# Mutations of a minibinder against a teleost RGS domain-containing protein

The target was an RGS domain-containing protein from Teleostei.

Target sequence: MREKLSSMSSQNMAPTDCMKPSDLSAEKKGIKRKNWRNRIRFLWTNSSKSILHPMKNRSYRPSVDDVNQWEQSLDKLIAHKYGKAAFRIFLKSEFCEENIEFWTMCENYKNLTSQKDLVSKANTIYEEFIKSEAPKEINLDFNTKNAIEQSLNAPTVTTFQAAQKKIYSLMENNSYPRFIHSDLYKELCAVASGKSKLIKY

Starting binder sequence: SMTDGERQALMATYRLLLNELKSEFAVYQAAINEADEAYRKGGKRKDKILAMILKEVNEVTKENIDLVEFLLEQLS

Co-folded model of the target and the binder:
Amino acid sequence: MREKLSSMSSQNMAPTDCMKPSDLSAEKKGIKRKNWRNRIRFLWTNSSKSILHPMKNRSYRPSVDDVNQWEQSLDKLIAHKYGKAAFRIFLKSEFCEENIEFWTMCENYKNLTSQKDLVSKANTIYEEFIKSEAPKEINLDFNTKNAIEQSLNAPTVTTFQAAQKKIYSLMENNSYPRFIHSDLYKELCAVASGKSKLIKY
Amino acid sequence: SMTDGERQALMATYRLLLNELKSEFAVYQAAINEADEAYRKGGKRKDKILAMILKEVNEVTKENIDLVEFLLEQLS
Repeated sequence: MREKLSSMSSQNMAPTDCMKPSDLSAEKKGIKRKNWRNRIRFLWTNSSKSILHPMKNRSYRPSVDDVNQWEQSLDKLIAHKYGKAAFRIFLKSEFCEENIEFWTMCENYKNLTSQKDLVSKANTIYEEFIKSEAPKEINLDFNTKNAIEQSLNAPTVTTFQAAQKKIYSLMENNSYPRFIHSDLYKELCAVASGKSKLIKY
Repeated sequence: SMTDGERQALMATYRLLLNELKSEFAVYQAAINEADEAYRKGGKRKDKILAMILKEVNEVTKENIDLVEFLLEQLS
């Protein structure tokens, strides 16, 4: 680290003695400064639940009830960590996992409470998913993209609402029915019905 | 600005979270290894699918570990 101080200076120009926790930027290991507060809050809440329900008594398989609920609606599928993971694996196989990634970032965006966080996250979502030739560009009509672009100066919690709804509908009408009829889902049903005990060994 | 006491309390909170995340990661990794071994022995697709799902979930746990370790480094 110290032997590479000159290379750090050429990248960021910041002296190490002036570095502060608030210098968490997009350049540092893909971690956005504004994302971490909400992620830590979420992790702390889930860690408390894990303490109350020890992991050694927890099943690391989806249940039959879980899989049955996933067949009822896309909402139930993506609300479950195993269901969402399975759906994302399926979307990767169809080269459209950006849809669930975008939808998830929009869910997290709705929970932001400061205007500075909204501005920062809105620009991140726009650059990654919406602008022309974005790395993970999603399929949205021009009017929806344009409305988002025009709102980036002063975004609100509803800035991505129309886009999120359209991408959800795209998944619900196309990818989700194919997932439920896929070999992947059939094997999930087999995993759930495999008679394995909870992990208590 | 944060006092030294507040910083140390926050670091202690992050270390507790980090321990929980590392424990969760290890449990998932053991379950992944078990599913991979079952697939190697039996060739059943359900075991491969289970391993893939658990790997996907455990990558999120790894990312959270990396985040908490980074924040601890910045606070120290």

None of these binders was made or assayed; all structures and binding effects were predicted.

## L54M and N64E

The design carrying L54M and N64E ranked much lower than the starting binder. On the binder's second helix, Glu64 still touched target Leu43 but lacked the hydrogen bond that Asn64 had made to target Arg39. Binder residue 54 moved from target Tyr82 to Tyr60, and the binder shifted, losing a backbone hydrogen bond to target Glu187. Either mutation could have been responsible.

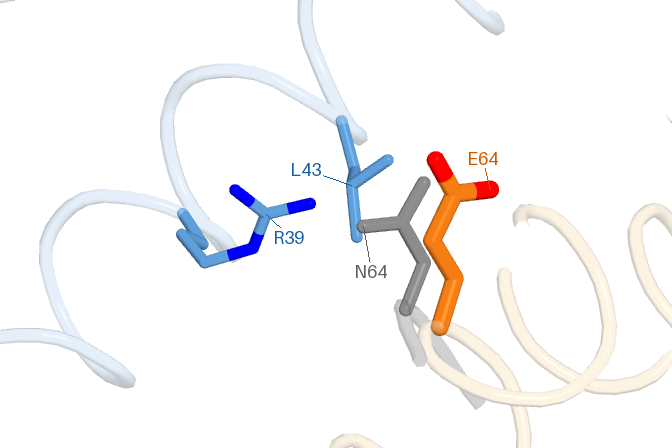
N64E beside target Arg39 and Leu43, with the old side chain in gray, the new one in orange and target residues in blue. Throughout, dashed lines are the polar contacts of just the one model drawn; the discussion ignores those that don't recur across predictions.

## E20I and E56G

Together, E20I and E56G were predicted to be severely damaging. Ile20, on the binder's first helix, settled against target Ser47 and Ile51, which glutamate had only grazed. On the second helix, however, glycine gave up the salt bridges to target Arg88 and Lys92 and the packing against Ala85 and Ile89. That loss, along with glycine's low helix propensity, probably outweighed any gain.

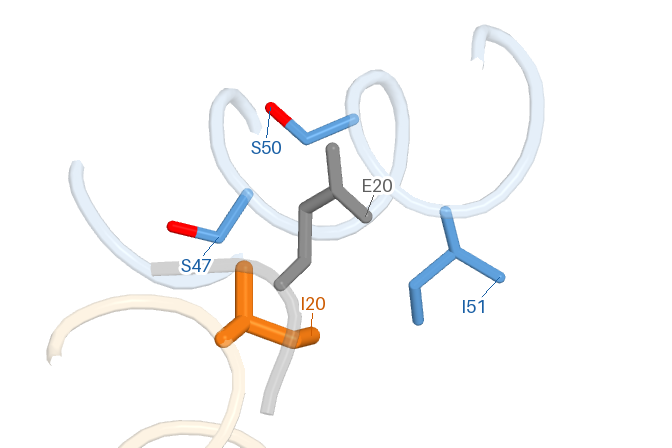
E20I with target Ser47, Ser50 and Ile51.

## L17I and N64D

L17I and N64D were predicted to be tolerated, leaving the rank about the same. Binder Ile17 retained leucine's contacts with target Leu43 and Trp44. Binder Asp64, similar in size to asparagine, stayed against target Leu43 and formed salt bridges with Arg33 and Arg39. The added charge pairs brought no evident advantage, and the starting binder remained the best design so far.

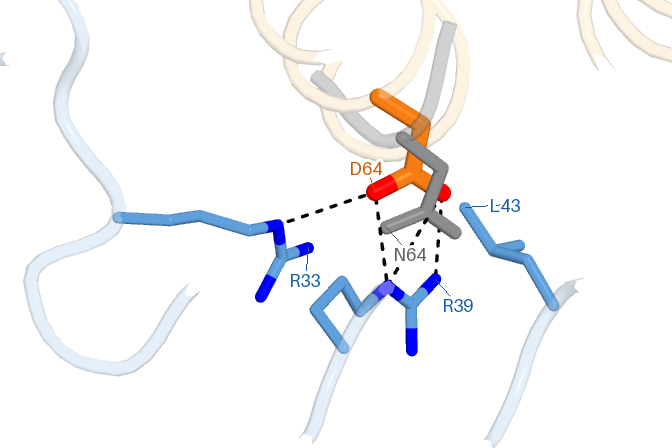
N64D with target Arg33, Arg39 and Leu43.

## E56Q and L75Y

With E56Q and L75Y, the modelled interaction got weaker. Binder Gln56 offered a hydrogen bond to target Arg88 in place of the salt bridges to Arg88 and Lys92. Position 75, near the binder's C-terminus, had no stable target contact before or after, so the missing negative charge was the likelier cause.

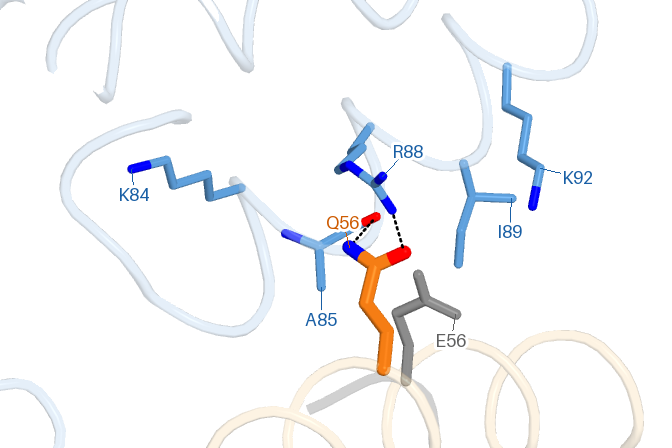
E56Q among target Ala85, Arg88, Ile89 and Lys92.

## M52F and F70W

The predicted effect of M52F with F70W was negative. Binder Met52 had rested on target Ile89, whereas the more rigid phenylalanine hardly reached it. Further along the second helix, binder residue 70 exchanged target Ile31 for Arg33 and Trp36. The binder moved, perhaps to accommodate the larger rings.

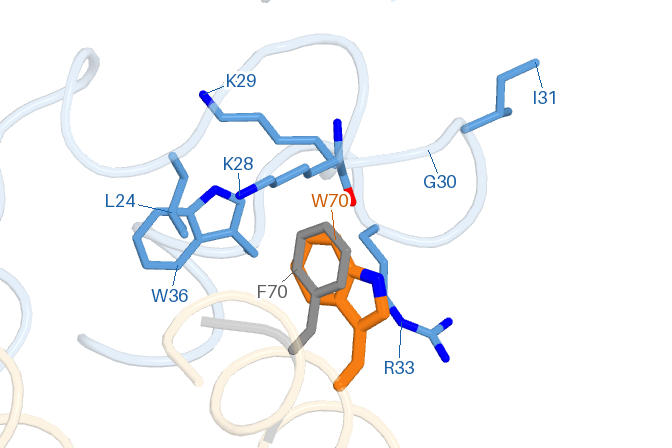
F70W near target Ile31, Arg33 and Trp36.

## L17F and K46L

The L17F and K46L design ranked worse than the best design so far. Binder Phe17 added target Ile40 to its neighbours, and binder Leu46 still lay against target Ala190 and Val191, but the backbone hydrogen bond to Glu187 disappeared. Binder Leu50 and Leu54 also left target Val191 and Tyr82, respectively, suggesting that the altered placement cost more than the new hydrophobic contacts returned.

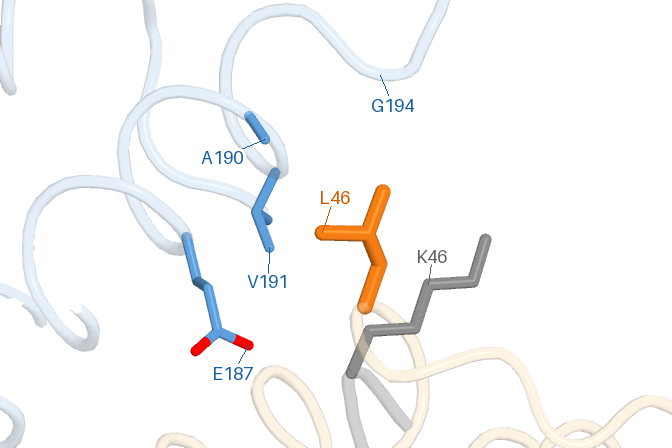
K46L with target Glu187, Ala190 and Val191.

## E56T and N64H

Introducing E56T and N64H weakened the modelled interaction. Short and uncharged, binder Thr56 reached only target Ala85 and formed neither salt bridge. Binder His64 kept the contact with target Leu43 but not the hydrogen bond to Arg39. Both sites lost polar interactions as the binder shifted, so their contributions could not be separated.

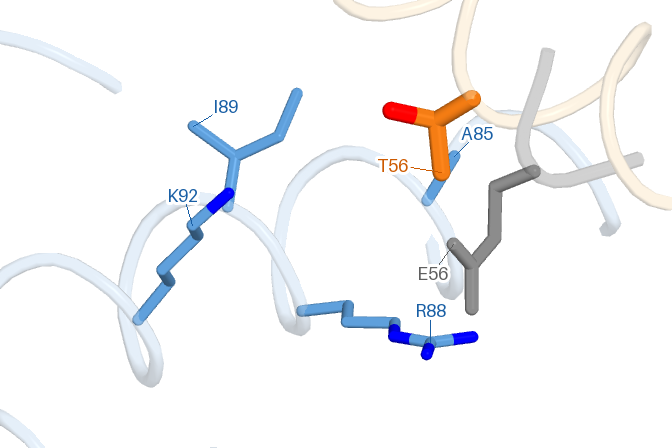
E56T with target Ala85, Arg88, Ile89 and Lys92.

## V68I and L75M

V68I with L75M left the ranking essentially unchanged. Binder Val68 had only brushed target Ile40, and neither new side chain held a consistent contact. Although the binder moved, these conservative mutations seemed too peripheral to matter, and they were not kept.

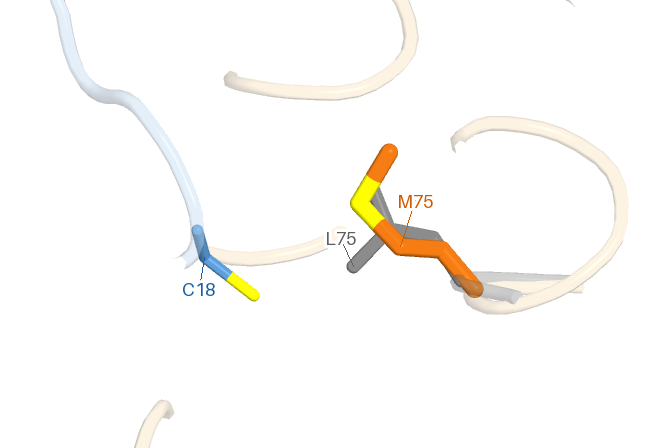
L75M and target Cys18, with the old binder superimposed on the new pose.

## Y28W and L67F

The design with Y28W and L67F ranked far lower. Binder Tyr28 had lain against target Tyr60 and Tyr82 and hydrogen-bonded to Lys81, while binder Leu67 had fitted against target Trp36, Arg39 and Ile40. The mutant could not be placed reliably on the target, so its contacts were unknown. Enlarging two well-seated side chains may have spoiled the fit.

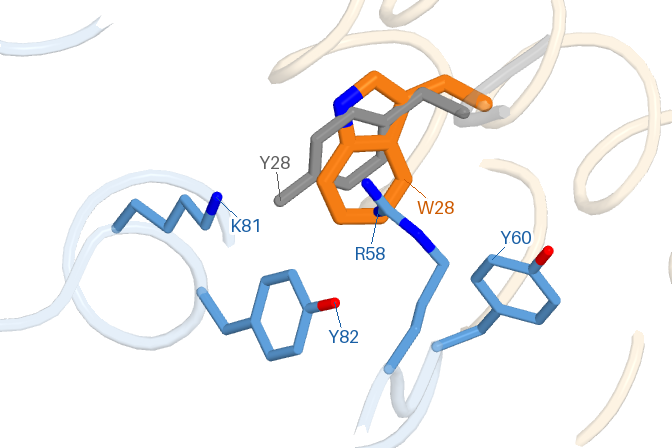
Y28W with target Arg58, Tyr60, Lys81 and Tyr82.

## R45H and L54Y

R45H and L54Y were predicted to be damaging as a pair. Binder His45 preserved the contact with target Glu187, and binder Tyr54 stayed on target Tyr82 while adding a hydrogen bond to the backbone of Tyr60. Yet the binder shifted, parting its Thr13 from target Trp44 and its Tyr28 from target Tyr60, and breaking the backbone hydrogen bond between its Lys46 and target Glu187. The local gain apparently did not cover these losses.

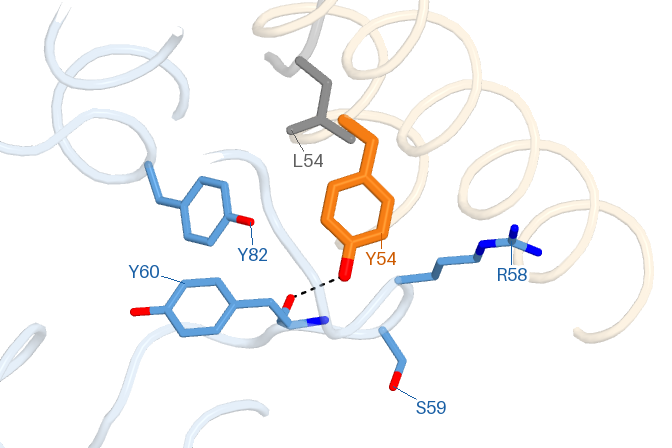
L54Y with target Arg58, Ser59, Tyr60 and Tyr82.

## N64I and F70K

After N64I and F70K, the modelled interaction became much weaker. Binder Ile64, whose side chain cannot form hydrogen bonds, left target Arg39 and Leu43 and merely skimmed Ser47 and Ile51. Binder Lys70 found no lasting partner where phenylalanine had covered target Ile31. Together, the mutations probably loosened this end of the second helix.

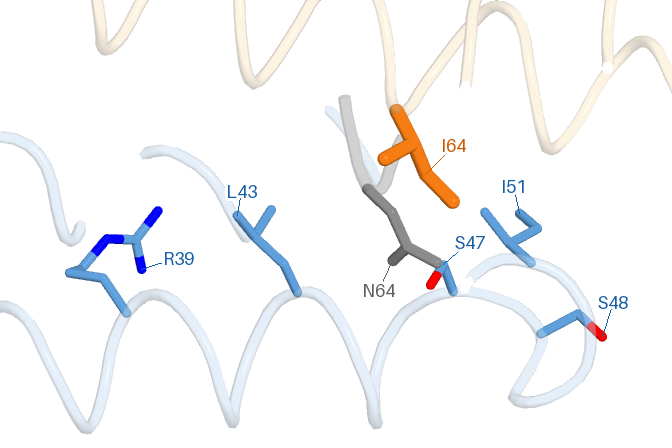
N64I among target Arg39, Leu43, Ser47 and Ile51.

## L54V and L67Y

L54V combined with L67Y had a strongly negative predicted effect. The shorter, β-branched binder Val54 touched target Tyr60 instead of Tyr82. Binder Tyr67 kept target Arg39 but lost the hydrophobic Trp36 and Ile40, and the binder as a whole was displaced. Leucine's shape may have suited one or both sites better.

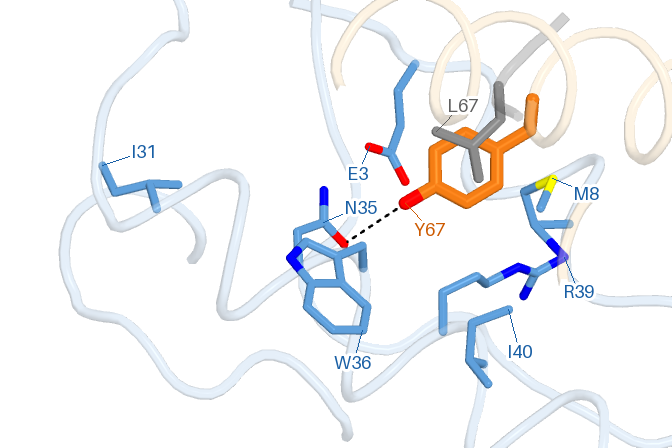
L67Y near target Trp36, Arg39 and Ile40.

## V27K and R45K

The V27K and R45K design ranked higher and became the best design so far. Each lysine kept its predecessor's partner: target Tyr60 for binder Lys27 on the first helix, and target Glu187 for binder Lys45 on the second. A salt bridge also appeared between binder Glu24 and target Arg58. Lysine can lay its long aliphatic stem along an aromatic ring, which may have helped at position 27, although neither mutation was assessed alone. Both were carried forward.

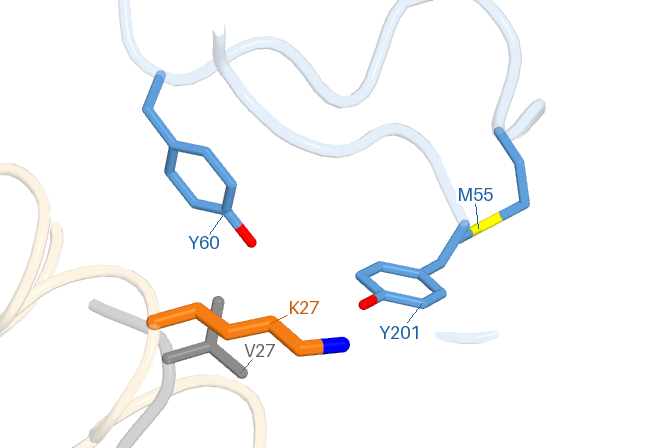
V27K with target Met55, Tyr60 and Tyr201.

## V57Y and E73Q

Adding V57Y and E73Q to this design lowered its rank. Binder Val57 had sat against target Lys81 and Tyr82; tyrosine kept Lys81 and hydrogen-bonded to target Ser50, but lost Tyr82 as the binder moved. Binder residue 73 had no persistent contact in either form, which pointed to excess bulk at position 57 as the more plausible cause.

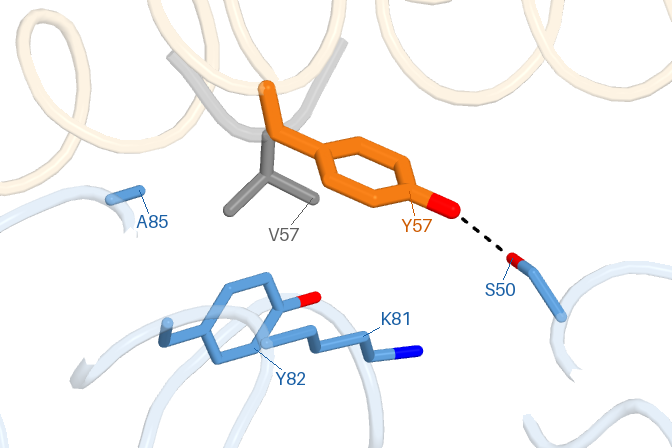
V57Y with target Ser50, Lys81, Tyr82 and Ala85.

## N64F and L67F

The design bearing N64F and L67F ranked worse. In the best design so far, binder Asn64 touched target Leu43 and binder Leu67 touched target Arg39. Phe64 spread across target Leu43, Trp44, Ser47, Ser48 and Ile51, while Phe67 switched to target Ile40. The broader contact may have come at the first helix's expense, since binder Thr13 lost target Trp44 and binder Leu17 moved from target Leu43 to Trp44.

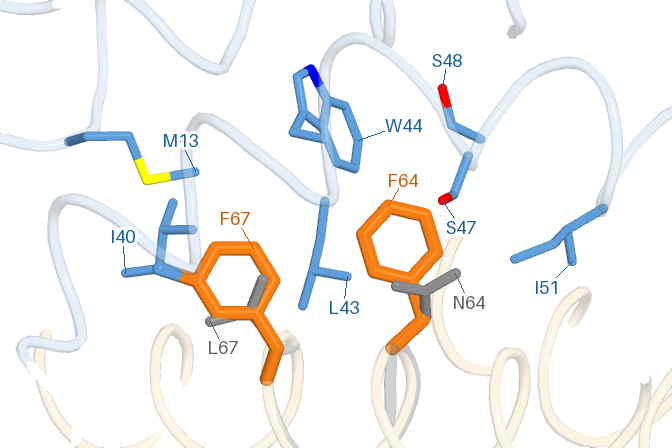
L67F and N64F near target Ile40, Leu43, Trp44, Ser47 and Ile51, with the old binder superimposed on the new pose.

## L54M and E56D

The pairing of L54M with E56D was predicted to be highly damaging. Binder Asp56 retained the charge and the salt bridge to target Arg88, but lost Lys92, presumably because it was one methylene shorter. Binder Met54 kept target Tyr82 but lost Tyr60, which leucine also touched in this background, and binder Val57 came away from target Tyr82. Even chemically conservative mutations could thus be costly in combination.

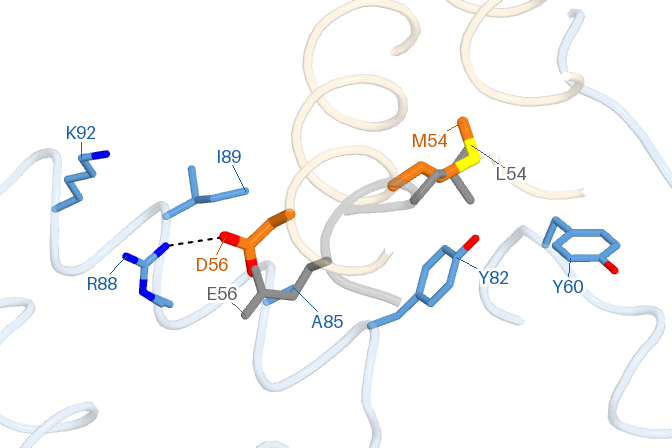
E56D and L54M among target Tyr60, Tyr82, Arg88 and Lys92.

## E20Y and I49A

With E20Y and I49A, the modelled interaction got stronger, giving a new best design so far. Binder Glu20 had scarcely met target Ile51, whereas tyrosine lay across Ser47, Ser50 and Ile51, a partly polar, partly hydrophobic patch plausibly suited to a phenol ring. Binder Ala49 kept target Leu188 but gave up Leu184 and Glu187, while nearby binder Lys46 and Ile53 gained packing against target Glu187 and Pro62, respectively. The tyrosine offered the simpler explanation, but the smaller alanine may also have let its neighbours settle. Both mutations were retained.

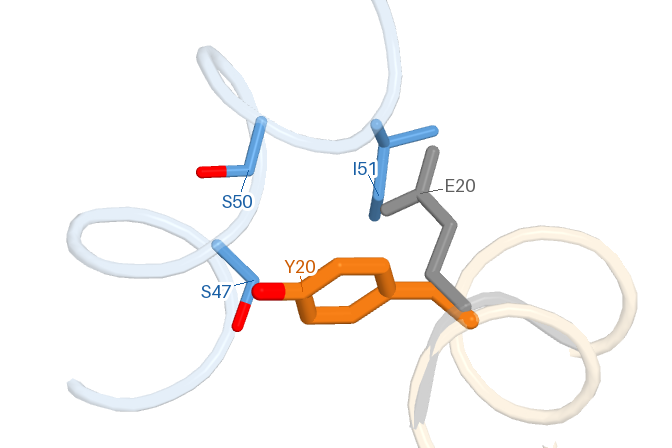
E20Y with target Ser47, Ser50 and Ile51, with the old binder superimposed on the new pose.

## L71F and Q74S

The predicted effect of L71F and Q74S was roughly neutral, and they were not adopted. Binder Phe71 met the same target residues as leucine, Trp36 and Ile40, and binder Ser74 lost only a marginal contact with target Leu24. Small gains and losses elsewhere appeared to balance.

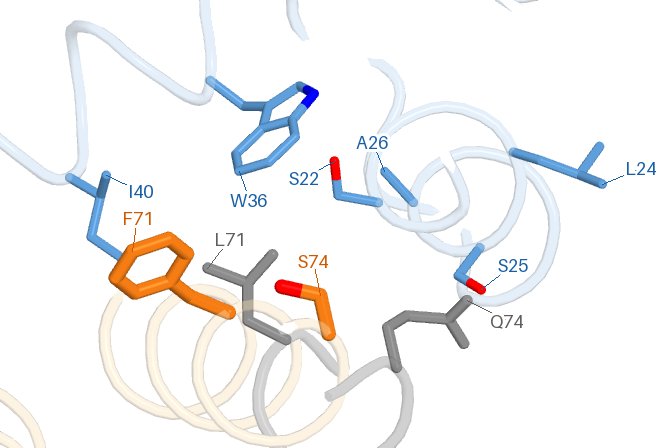
L71F and Q74S near target Leu24, Ser25, Trp36 and Ile40.

## The final design and what the predictions favored

The best design overall carried E20Y, V27K, R45K and I49A. It ranked far higher than the starting binder, and its interface was predicted with confidence.

Final binder sequence: SMTDGERQALMATYRLLLNYLKSEFAKYQAAINEADEAYRKGGKKKDKALAMILKEVNEVTKENIDLVEFLLEQLS

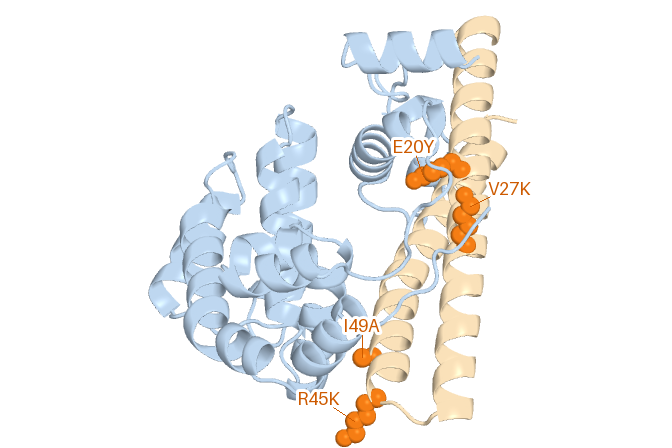
The final complex, with the target in pale blue, the binder in pale orange and the side chains that differ from the start as orange spheres.

On the binder's first helix, the predictions favored tyrosine at position 20 against target Ser47, Ser50 and Ile51, and lysine at 27 against target Tyr60 and Tyr201. Beside them, binder Glu24 paired with target Arg58, and binder Tyr28 combined packing on target Tyr60 and Tyr82 with hydrogen bonds to Arg58 and Lys81.

On the second helix, the most consistent preference was for glutamate at 56, with the charge and length to reach both target Arg88 and Lys92. Aliphatic binder residues Ile53, Leu54 and Val57 gathered around target Tyr82, while binder Lys45, Lys46 and Ala49 met the target helix from Glu187 to Val191. Position 64 fared best with a short polar residue, asparagine or aspartate. Hydrophobic binder residues Leu67, Phe70 and Leu71 covered the target between Ile31 and Ile40, with phenylalanine also tolerated at 71.

Because mutations came in pairs, these single-position preferences remained inferences. With that limit, the predictions argued against shortening or neutralizing binder Glu56, replacing binder Leu54, or placing bulkier aromatic residues at binder positions 28, 52, 57, 64, 67 and 70. They favored adding an aromatic ring where contact had been sparse, as at position 20, while preserving the salt bridges and close packing at the centre of the interface.